A binder at this site must cover exposed hydrocarbon and an aromatic ring while also accommodating the charged side chains and backbone polar groups around them. The target is a TetR family transcriptional regulator from Nocardiaceae, and the design is an 87-residue minibinder. All structures and binding outcomes here are computed; none comes from a bench experiment.

Target sequence: MDESANPEGRHSSRKRRVTPETMAEAGITLTLPKVTVKSIADNLGVSIVAIYNNIDDLSSLKALVAEEILRRWSPPLPGDDESMHDALLRFSVAMRDLVQKNPGIAEYLVGLTPSSIDAIRMIDAVQTRYRLRYDITPKQATWTVTNVAEHALALGVMVHHSGGRPPEHDAEIAARTDLDTLPGAYDTIDRGPDGMFLWSMRTVVVGTLALIDAPDFEQI

Starting binder: SESREEYKEKFKELKKRLIAVKAEVREGGGPDDPDAAKMLKKMENFIDDLDEIIDTMDDDDESEEDLEELMQIFQDKFERLLARLAQ

Modelled complex:
Amino acid sequence: MDESANPEGRHSSRKRRVTPETMAEAGITLTLPKVTVKSIADNLGVSIVAIYNNIDDLSSLKALVAEEILRRWSPPLPGDDESMHDALLRFSVAMRDLVQKNPGIAEYLVGLTPSSIDAIRMIDAVQTRYRLRYDITPKQATWTVTNVAEHALALGVMVHHSGGRPPEHDAEIAARTDLDTLPGAYDTIDRGPDGMFLWSMRTVVVGTLALIDAPDFEQI
Amino acid sequence: SESREEYKEKFKELKKRLIAVKAEVREGGGPDDPDAAKMLKKMENFIDDLDEIIDTMDDDDESEEDLEELMQIFQDKFERLLARLAQ
Repeated sequence: MDESANPEGRHSSRKRRVTPETMAEAGITLTLPKVTVKSIADNLGVSIVAIYNNIDDLSSLKALVAEEILRRWSPPLPGDDESMHDALLRFSVAMRDLVQKNPGIAEYLVGLTPSSIDAIRMIDAVQTRYRLRYDITPKQATWTVTNVAEHALALGVMVHHSGGRPPEHDAEIAARTDLDTLPGAYDTIDRGPDGMFLWSMRTVVVGTLALIDAPDFEQI
Repeated sequence: SESREEYKEKFKELKKRLIAVKAEVREGGGPDDPDAAKMLKKMENFIDDLDEIIDTMDDDDESEEDLEELMQIFQDKFERLLARLAQ
């Protein structure tokens, strides 16, 4: 009856092999903020020496985990009858969901290096699909998707970190009679995490689309 | 064989040497030199790994054989770094 990892399962006991795949799986289970050489080693039942024999440094280990997260992710792509506006907004929601499910991934995506191979290929593939679907230039596709993605990452981290504001604070502000502007805004705007995200991303998408069509875009 | 305290001092000395090399690279490159910036980032990552190891040695049960192998791994990394800087 050893089906539990418990006759040891306690410690079951066997060391798992140290491979890019097993380290990445351990790191996804731990989440990026909790990845250390020690925590990966403990998860696999090996010494930190075994991990260091298979990686260059902690930064490389974190990149290995982040690259696997991104390799598993299927970014939404433009639909056949979908406007660019709607595709970008839906993409921004998927970016937020990625950040919320994978703590630490936003920081990785902002800090890409040339060695971030799967991330770079994925980004180029998404941008290429927009270029072909909407018949825009590579510069327009790159700037548009990057700008939308970076704002979605930033907003996703900010809203997730803050946990949103207590609803009663908004109600207190909405009831103030000595304030000129905030009561009306607080009374009518959905200030929950989803509402704030969508309001902001609609602004980014509209502004981005206007700017790629501007006469001076190629000078930016 | 060497005790855990002796290995801890060896890792601290390696860190000290790496900090000195990092300072030389910073002074030798301009603030906008992309090759220097890339190398400085690698050295920062290396220092962070050494700090983790040094901190881990307070609470861990790695054998002295494991510590010797780990010290060799990091010594080899340092030597490869120096070779790249001399190229």

Binder helices 2 and 3 face the target's helical residues I48, V49 and Y52, with target K38 and the loop residues D56 and D57 nearby. Mutations always refer to the binder. Each variant is made from, and compared with, the baseline, meaning the best design so far.

## Variant 1

Problem: Binder E69 rests against target V49, and binder K77 hydrogen-bonds to the backbone of target D56. Is E69Q+K77N predicted to strengthen or weaken binding?

Solution: It is predicted to weaken it, so the starting design remains the baseline. Q69 keeps its contact, but N77 only grazes target D56. Asparagine is probably too short to supply lysine's hydrogen bond.

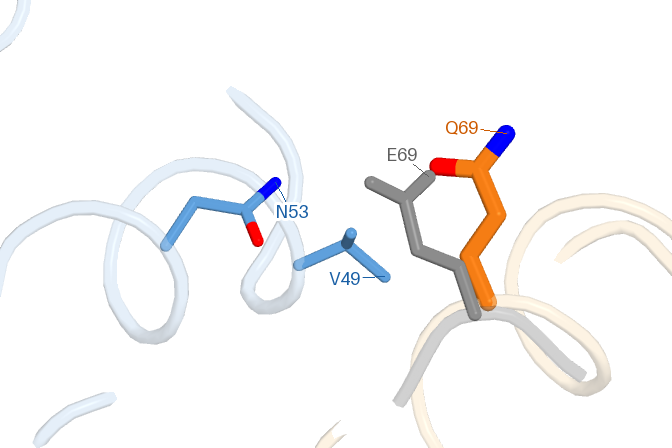
E69Q beside target V49 and N53, with the old side chain gray, the new one orange and target residues blue. These views use one predicted model apiece and draw its polar contacts as dashes; a bond that most other predictions lack is treated as absent in the text.

## Variant 2

Problem: On helix 3, binder E69 meets target V49 and binder F74 meets target Y52. Which direction does predicted affinity move with E69I+F74Y?

Solution: Sharply downward, and the binder can no longer be placed reliably. Branched isoleucine may suit the helix poorly, or the added hydroxyl may lack a partner.

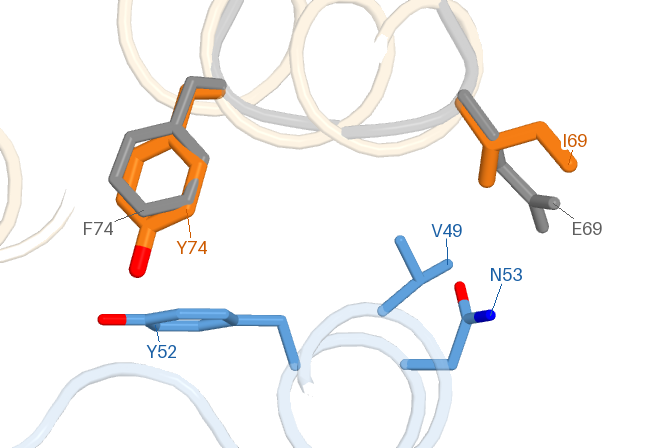
E69I+F74Y laid onto the baseline's pose, near target V49, Y52 and N53.

## Variant 3

Problem: Binder D49, on helix 2, contacts target Y52, D57 and L58 and hydrogen-bonds to the L58 backbone. Binder loop residue D60 has no lasting target contact. Can D49N+D60N be regarded as beneficial?

Solution: No, it is predicted to be highly detrimental, with no dependable binding arrangement. A carboxylate may accept the backbone hydrogen bond better than a neutral amide, although D60N could also contribute.

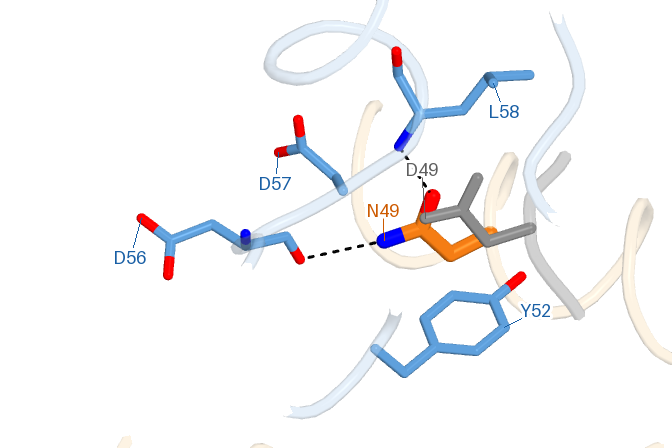
D49N among target Y52, D56, D57 and L58.

## Variant 4

Problem: Binder N45, on helix 2, brushes target D57 and S59, while binder loop residue E62 lies against target I48. Is binding preserved in N45T+E62G?

Solution: No, predicted binding is greatly reduced. T45 settles against target D57, but G62 loses hold of I48. Glycine removes the contacting side chain and may loosen the loop.

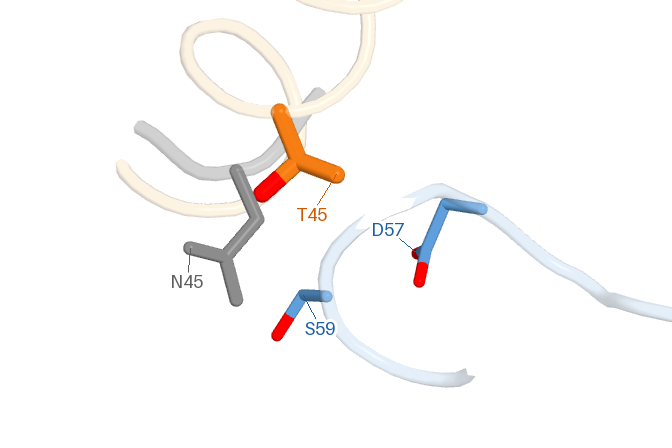
N45T beside target D57 and S59.

## Variant 5

Problem: The baseline still has N45 skimming target D57 and S59, and E62 against target I48. Can I order N45G+E62K without worrying about losing binding?

Solution: No, binding is expected to drop steeply, and the complex becomes uncertain. Glycine may destabilize helix 2, and the new lysine may be repelled by target K38.

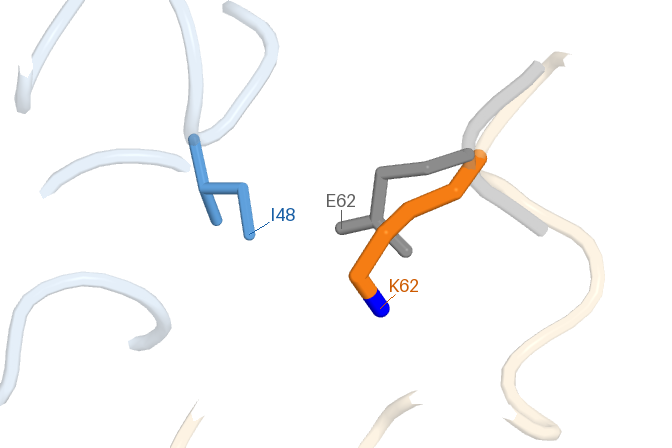
E62K next to target I48.

## Variant 6

Problem: Binder E52, on helix 2, touches target T36, and binder E62 touches target I48. Does E52L+E62Q give the target a stronger partner than the baseline?

Solution: No, a weaker one is predicted. L52 only grazes target V37 and Y52, as Q62 does target I48. Binder D49 trades its hydrogen bond to the target L58 backbone for one to Y52, binder I53 leaves target Y52, and binder I73 gains target N53. The interface appears to shift into a poorer fit.

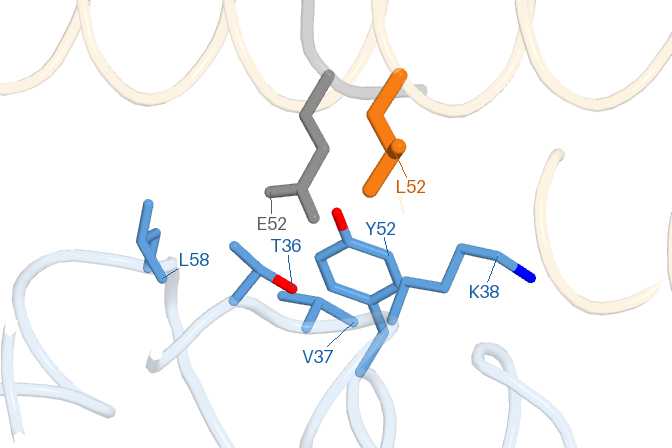
E52L with target T36, V37, K38, Y52 and L58.

## Variant 7

Problem: On helix 3, binder L70 nestles among target I48, V49 and Y52, while binder I73 skims target V49, Y52 and N53. Is L70A+I73D predicted to strengthen or weaken binding?

Solution: It is predicted to weaken it severely, leaving no trustworthy placement. Alanine probably leaves a hollow over the hydrophobic patch, and aspartate brings a charge that is costly to bury there.

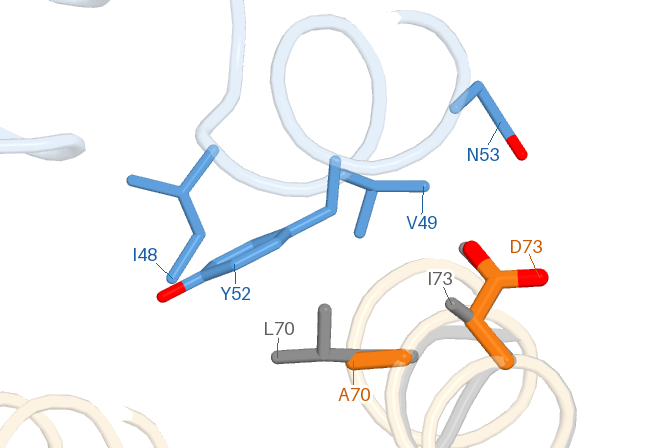
L70A+I73D laid onto the baseline's pose, facing target I48, V49, Y52 and N53.

## Variant 8

Problem: Binder D66, on helix 3, contacts target V49, and binder L70 spans target I48, V49 and Y52. Which direction does computed affinity move with D66N+L70F?

Solution: Far downward, with no clear bound arrangement. Phenylalanine is hydrophobic but may be too bulky for leucine's place. Its effect cannot be separated from the loss of charge at binder D66.

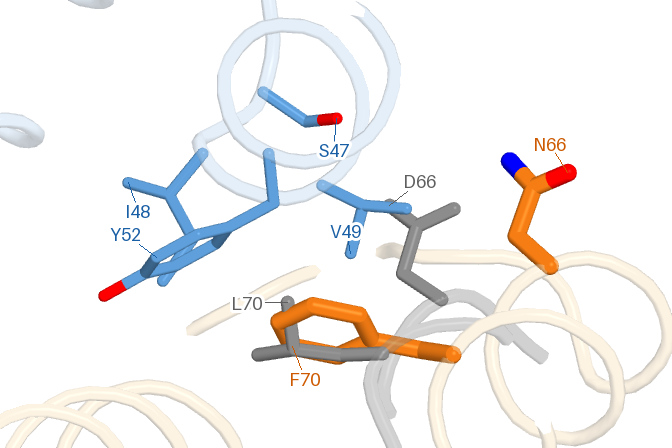
D66N+L70F near target S47, I48, V49 and Y52.

## Variant 9

Problem: Binder D49 hydrogen-bonds to the target L58 backbone, and binder E69 lies on target V49. Can D49Y+E69Y be regarded as beneficial for engaging the target?

Solution: No, it is computed to be very detrimental, and the binder's position is unresolved. Tyrosine probably cannot reproduce aspartate's close approach to the backbone, and either ring may crowd the interface.

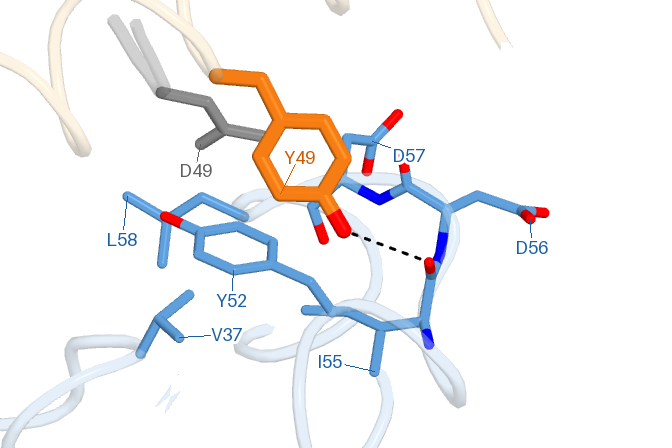
D49Y amid target V37, Y52 and I55 through L58.

## Variant 10

Problem: Binder D49 and K77 hydrogen-bond to the target backbone at L58 and D56, respectively. Is binding preserved in D49A+K77P?

Solution: No, modelled binding is much reduced, and no reliable complex emerges. Neither new side chain can make those hydrogen bonds, a likely cause, and proline may also distort helix 3.

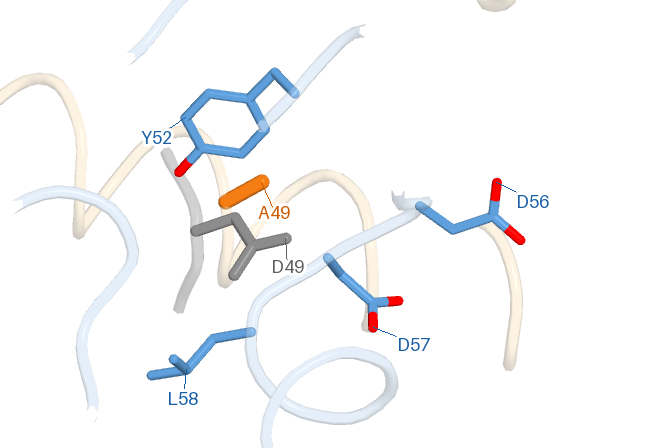
D49A beside target Y52, D56, D57 and L58.

## Variant 11

Problem: Binder E69 leans on target V49, and binder F74 on target Y52. Can I order E69P+F74V and expect to keep binding?

Solution: No, a large drop is predicted, with the binding geometry in doubt. Proline within helix 3 probably interrupts its backbone hydrogen bonding, while valine offers the target's tyrosine less surface.

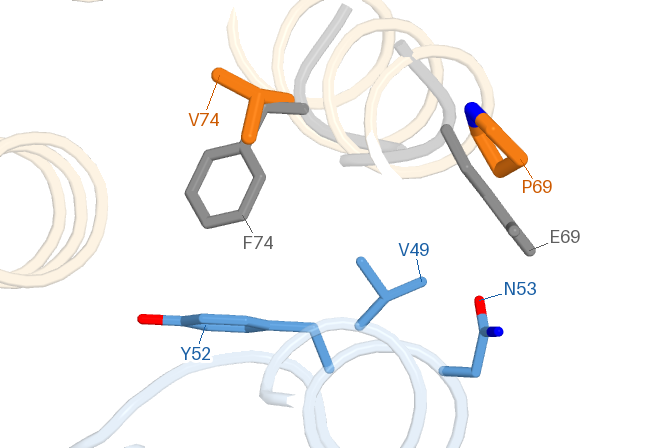
E69P+F74V near target V49, Y52 and N53.

## Variant 12

Problem: Binder E52 meets target T36, and binder L70 covers target I48, V49 and Y52. Does E52W+L70H give the target a stronger partner?

Solution: No, the prediction is a far weaker one that cannot be positioned with confidence. Polar histidine may be a poor match for the hydrophobic patch, and tryptophan may be hard to accommodate.

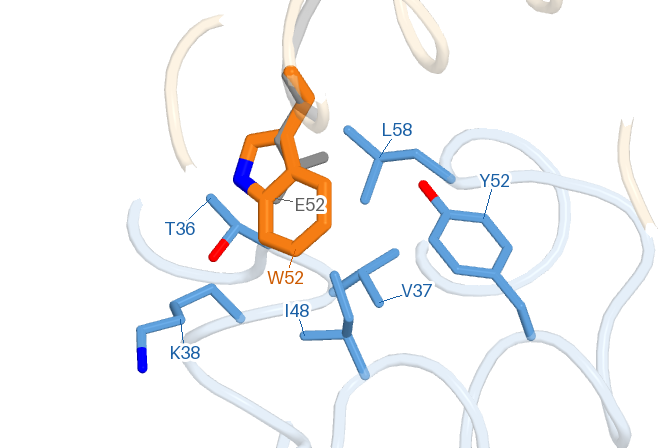
E52W laid onto the baseline's pose, near target T36, V37, K38 and Y52.

## Variant 13

Problem: Binder N45 lightly contacts target D57 and S59, and binder F74 sits against target Y52. Is N45T+F74H predicted to strengthen or weaken binding?

Solution: It is predicted to weaken it. T45 engages both its neighbors more fully, H74 retains target Y52, and binder E52 gains a hydrogen bond to target T36. These contacts do not explain the loss; histidine may simply be more costly to remove from water than phenylalanine.

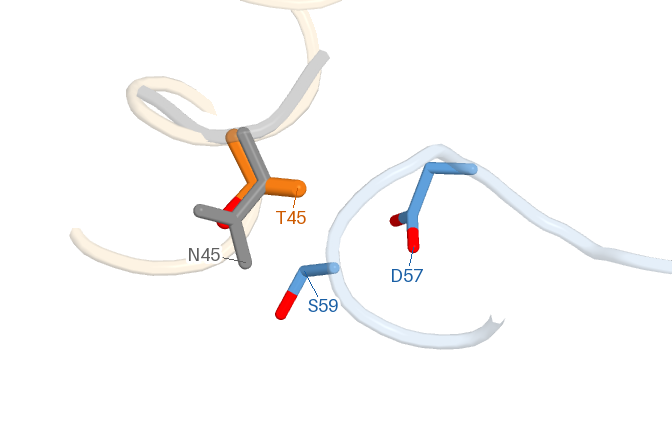
N45T with target D57 and S59.

## Variant 14

Problem: On helix 2, binder N45 brushes target D57 and S59, and binder T56 rests on target K38. Which direction does predicted affinity move with N45Y+T56D?

Solution: Nowhere; it stays about the same, and the starting design remains the baseline. Y45 makes fuller contact with target D57 and S59, while the new aspartate only skims target K38 despite their opposite charges. A gain and a loss may cancel, or neither may matter much.

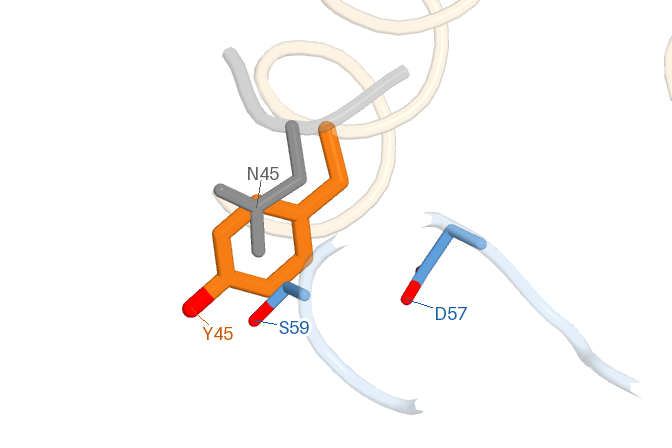
N45Y next to target D57 and S59.

## Variant 15

Problem: Binder D60 has no persistent target partner, whereas binder K77 hydrogen-bonds to the target D56 backbone. Can D60K+K77A be regarded as beneficial?

Solution: No, it is predicted to be strongly detrimental, with no settled placement. Losing lysine's hydrogen bond is a plausible cause, though the charge reversal in the binder loop may share responsibility.

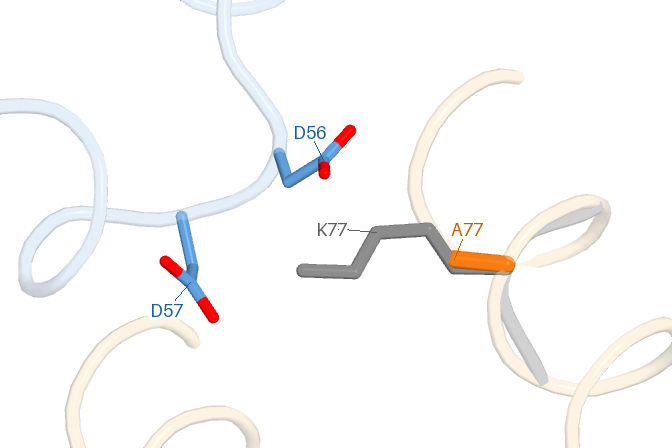
K77A laid onto the baseline's pose, beside target D56 and D57.

## Variant 16

Problem: Binder D66 touches target V49, and binder K77 reaches the backbone of target D56. Is binding preserved in D66Q+K77H?

Solution: No, computed binding falls steeply, and the interface is ill defined. Histidine is shorter than lysine and mostly neutral, so it may miss the backbone. Glutamine's extra length and lack of charge could also matter.

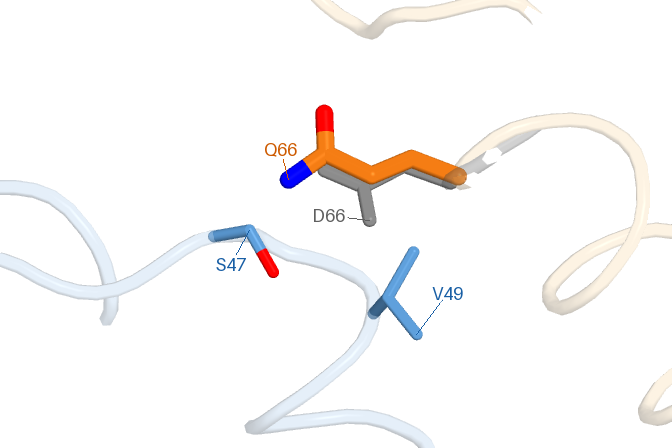
D66Q near target S47 and V49.

## Variant 17

Problem: The binder's own K38, on helix 2, makes no sustained target contact, while binder T56 lies against the target's K38. Can I order K38A+T56L without worrying about losing binding?

Solution: Yes, binding is expected to improve, and this variant becomes the baseline. L56 keeps the contact with target K38, and binder D49 adds a hydrogen bond to target Y52. Leucine may suit the hydrocarbon stem of the target's lysine, and both new residues favor helices. Neither mutation is tested alone.

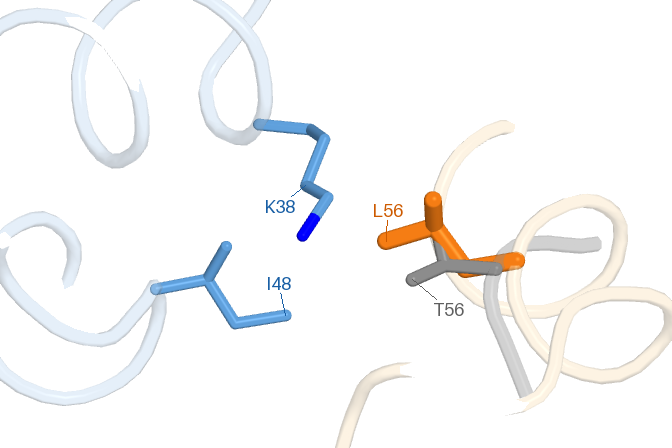
T56L beside target K38 and I48.

## Variant 18

Problem: Binder F46 and L50, both on helix 2, have no regular contact with the target. Does adding F46M+L50I give the target a stronger partner than the K38A+T56L baseline?

Solution: Yes, a stronger partner is predicted, and both mutations are kept. Neither new residue engages the target steadily, yet binder N45 now sits against target D57, and binder K77 gains a hydrogen bond to the target I55 backbone. Repacking within the binder may adjust how its helices meet the site.

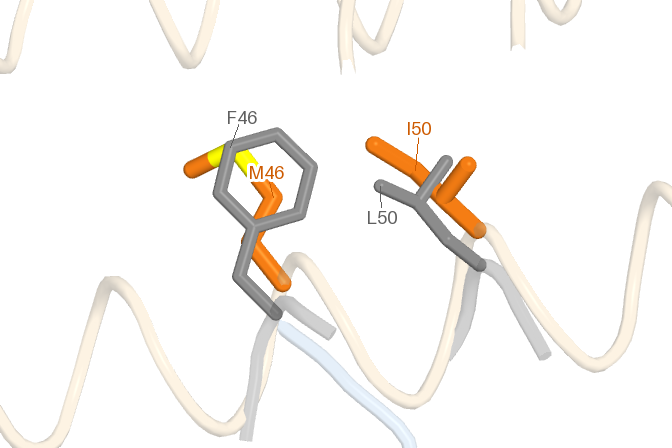
F46M+L50I, with no target residue close enough to be drawn.

## What this target wants

The best design carries K38A+F46M+L50I+T56L. It is predicted to bind far better than the start, through a confidently modelled interface.

Final binder: SESREEYKEKFKELKKRLIAVKAEVREGGGPDDPDAAAMLKKMENMIDDIDEIIDLMDDDDESEEDLEELMQIFQDKFERLLARLAQ

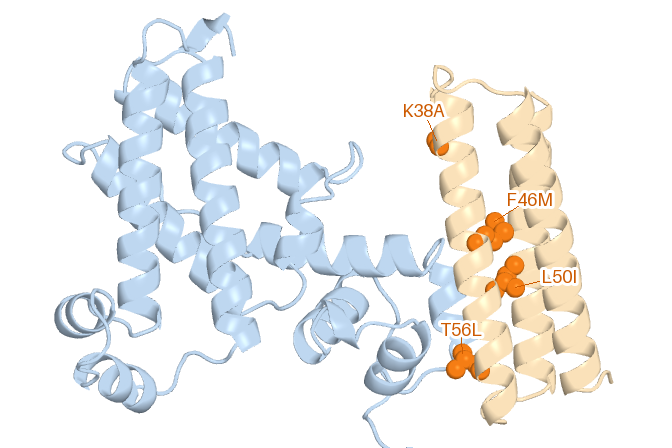
The final complex, with the target pale blue, the binder pale orange and side chains that differ from the start as orange spheres.

The predictions favor a hydrophobic center: binder L70 across target I48, V49 and Y52, with binder I53, I73 and F74 gathered around that tyrosine. Binder D66 and E69 flank target V49.

They also favor polar side chains with the reach to meet the target backbone. The binder's short, acidic D49 hydrogen-bonds to the backbone of target L58 and to Y52, while its long, basic K77 reaches the backbone of target I55 and D56. Target K38 is met by nonpolar binder L56 and by salt bridges from binder D61 and E62. Binder position 45, beside target D57 and S59, appears able to accommodate a larger residue.

Because the mutations come in pairs, preferences at single positions are inferences. The predictions argue against replacing binder D49, shortening K77, removing the acid at E62, changing the size or polarity of L70 and F74, or putting proline or glycine in the contacting helices. They favor keeping those contacts and making conservative hydrophobic changes behind them, as at binder positions 46 and 50.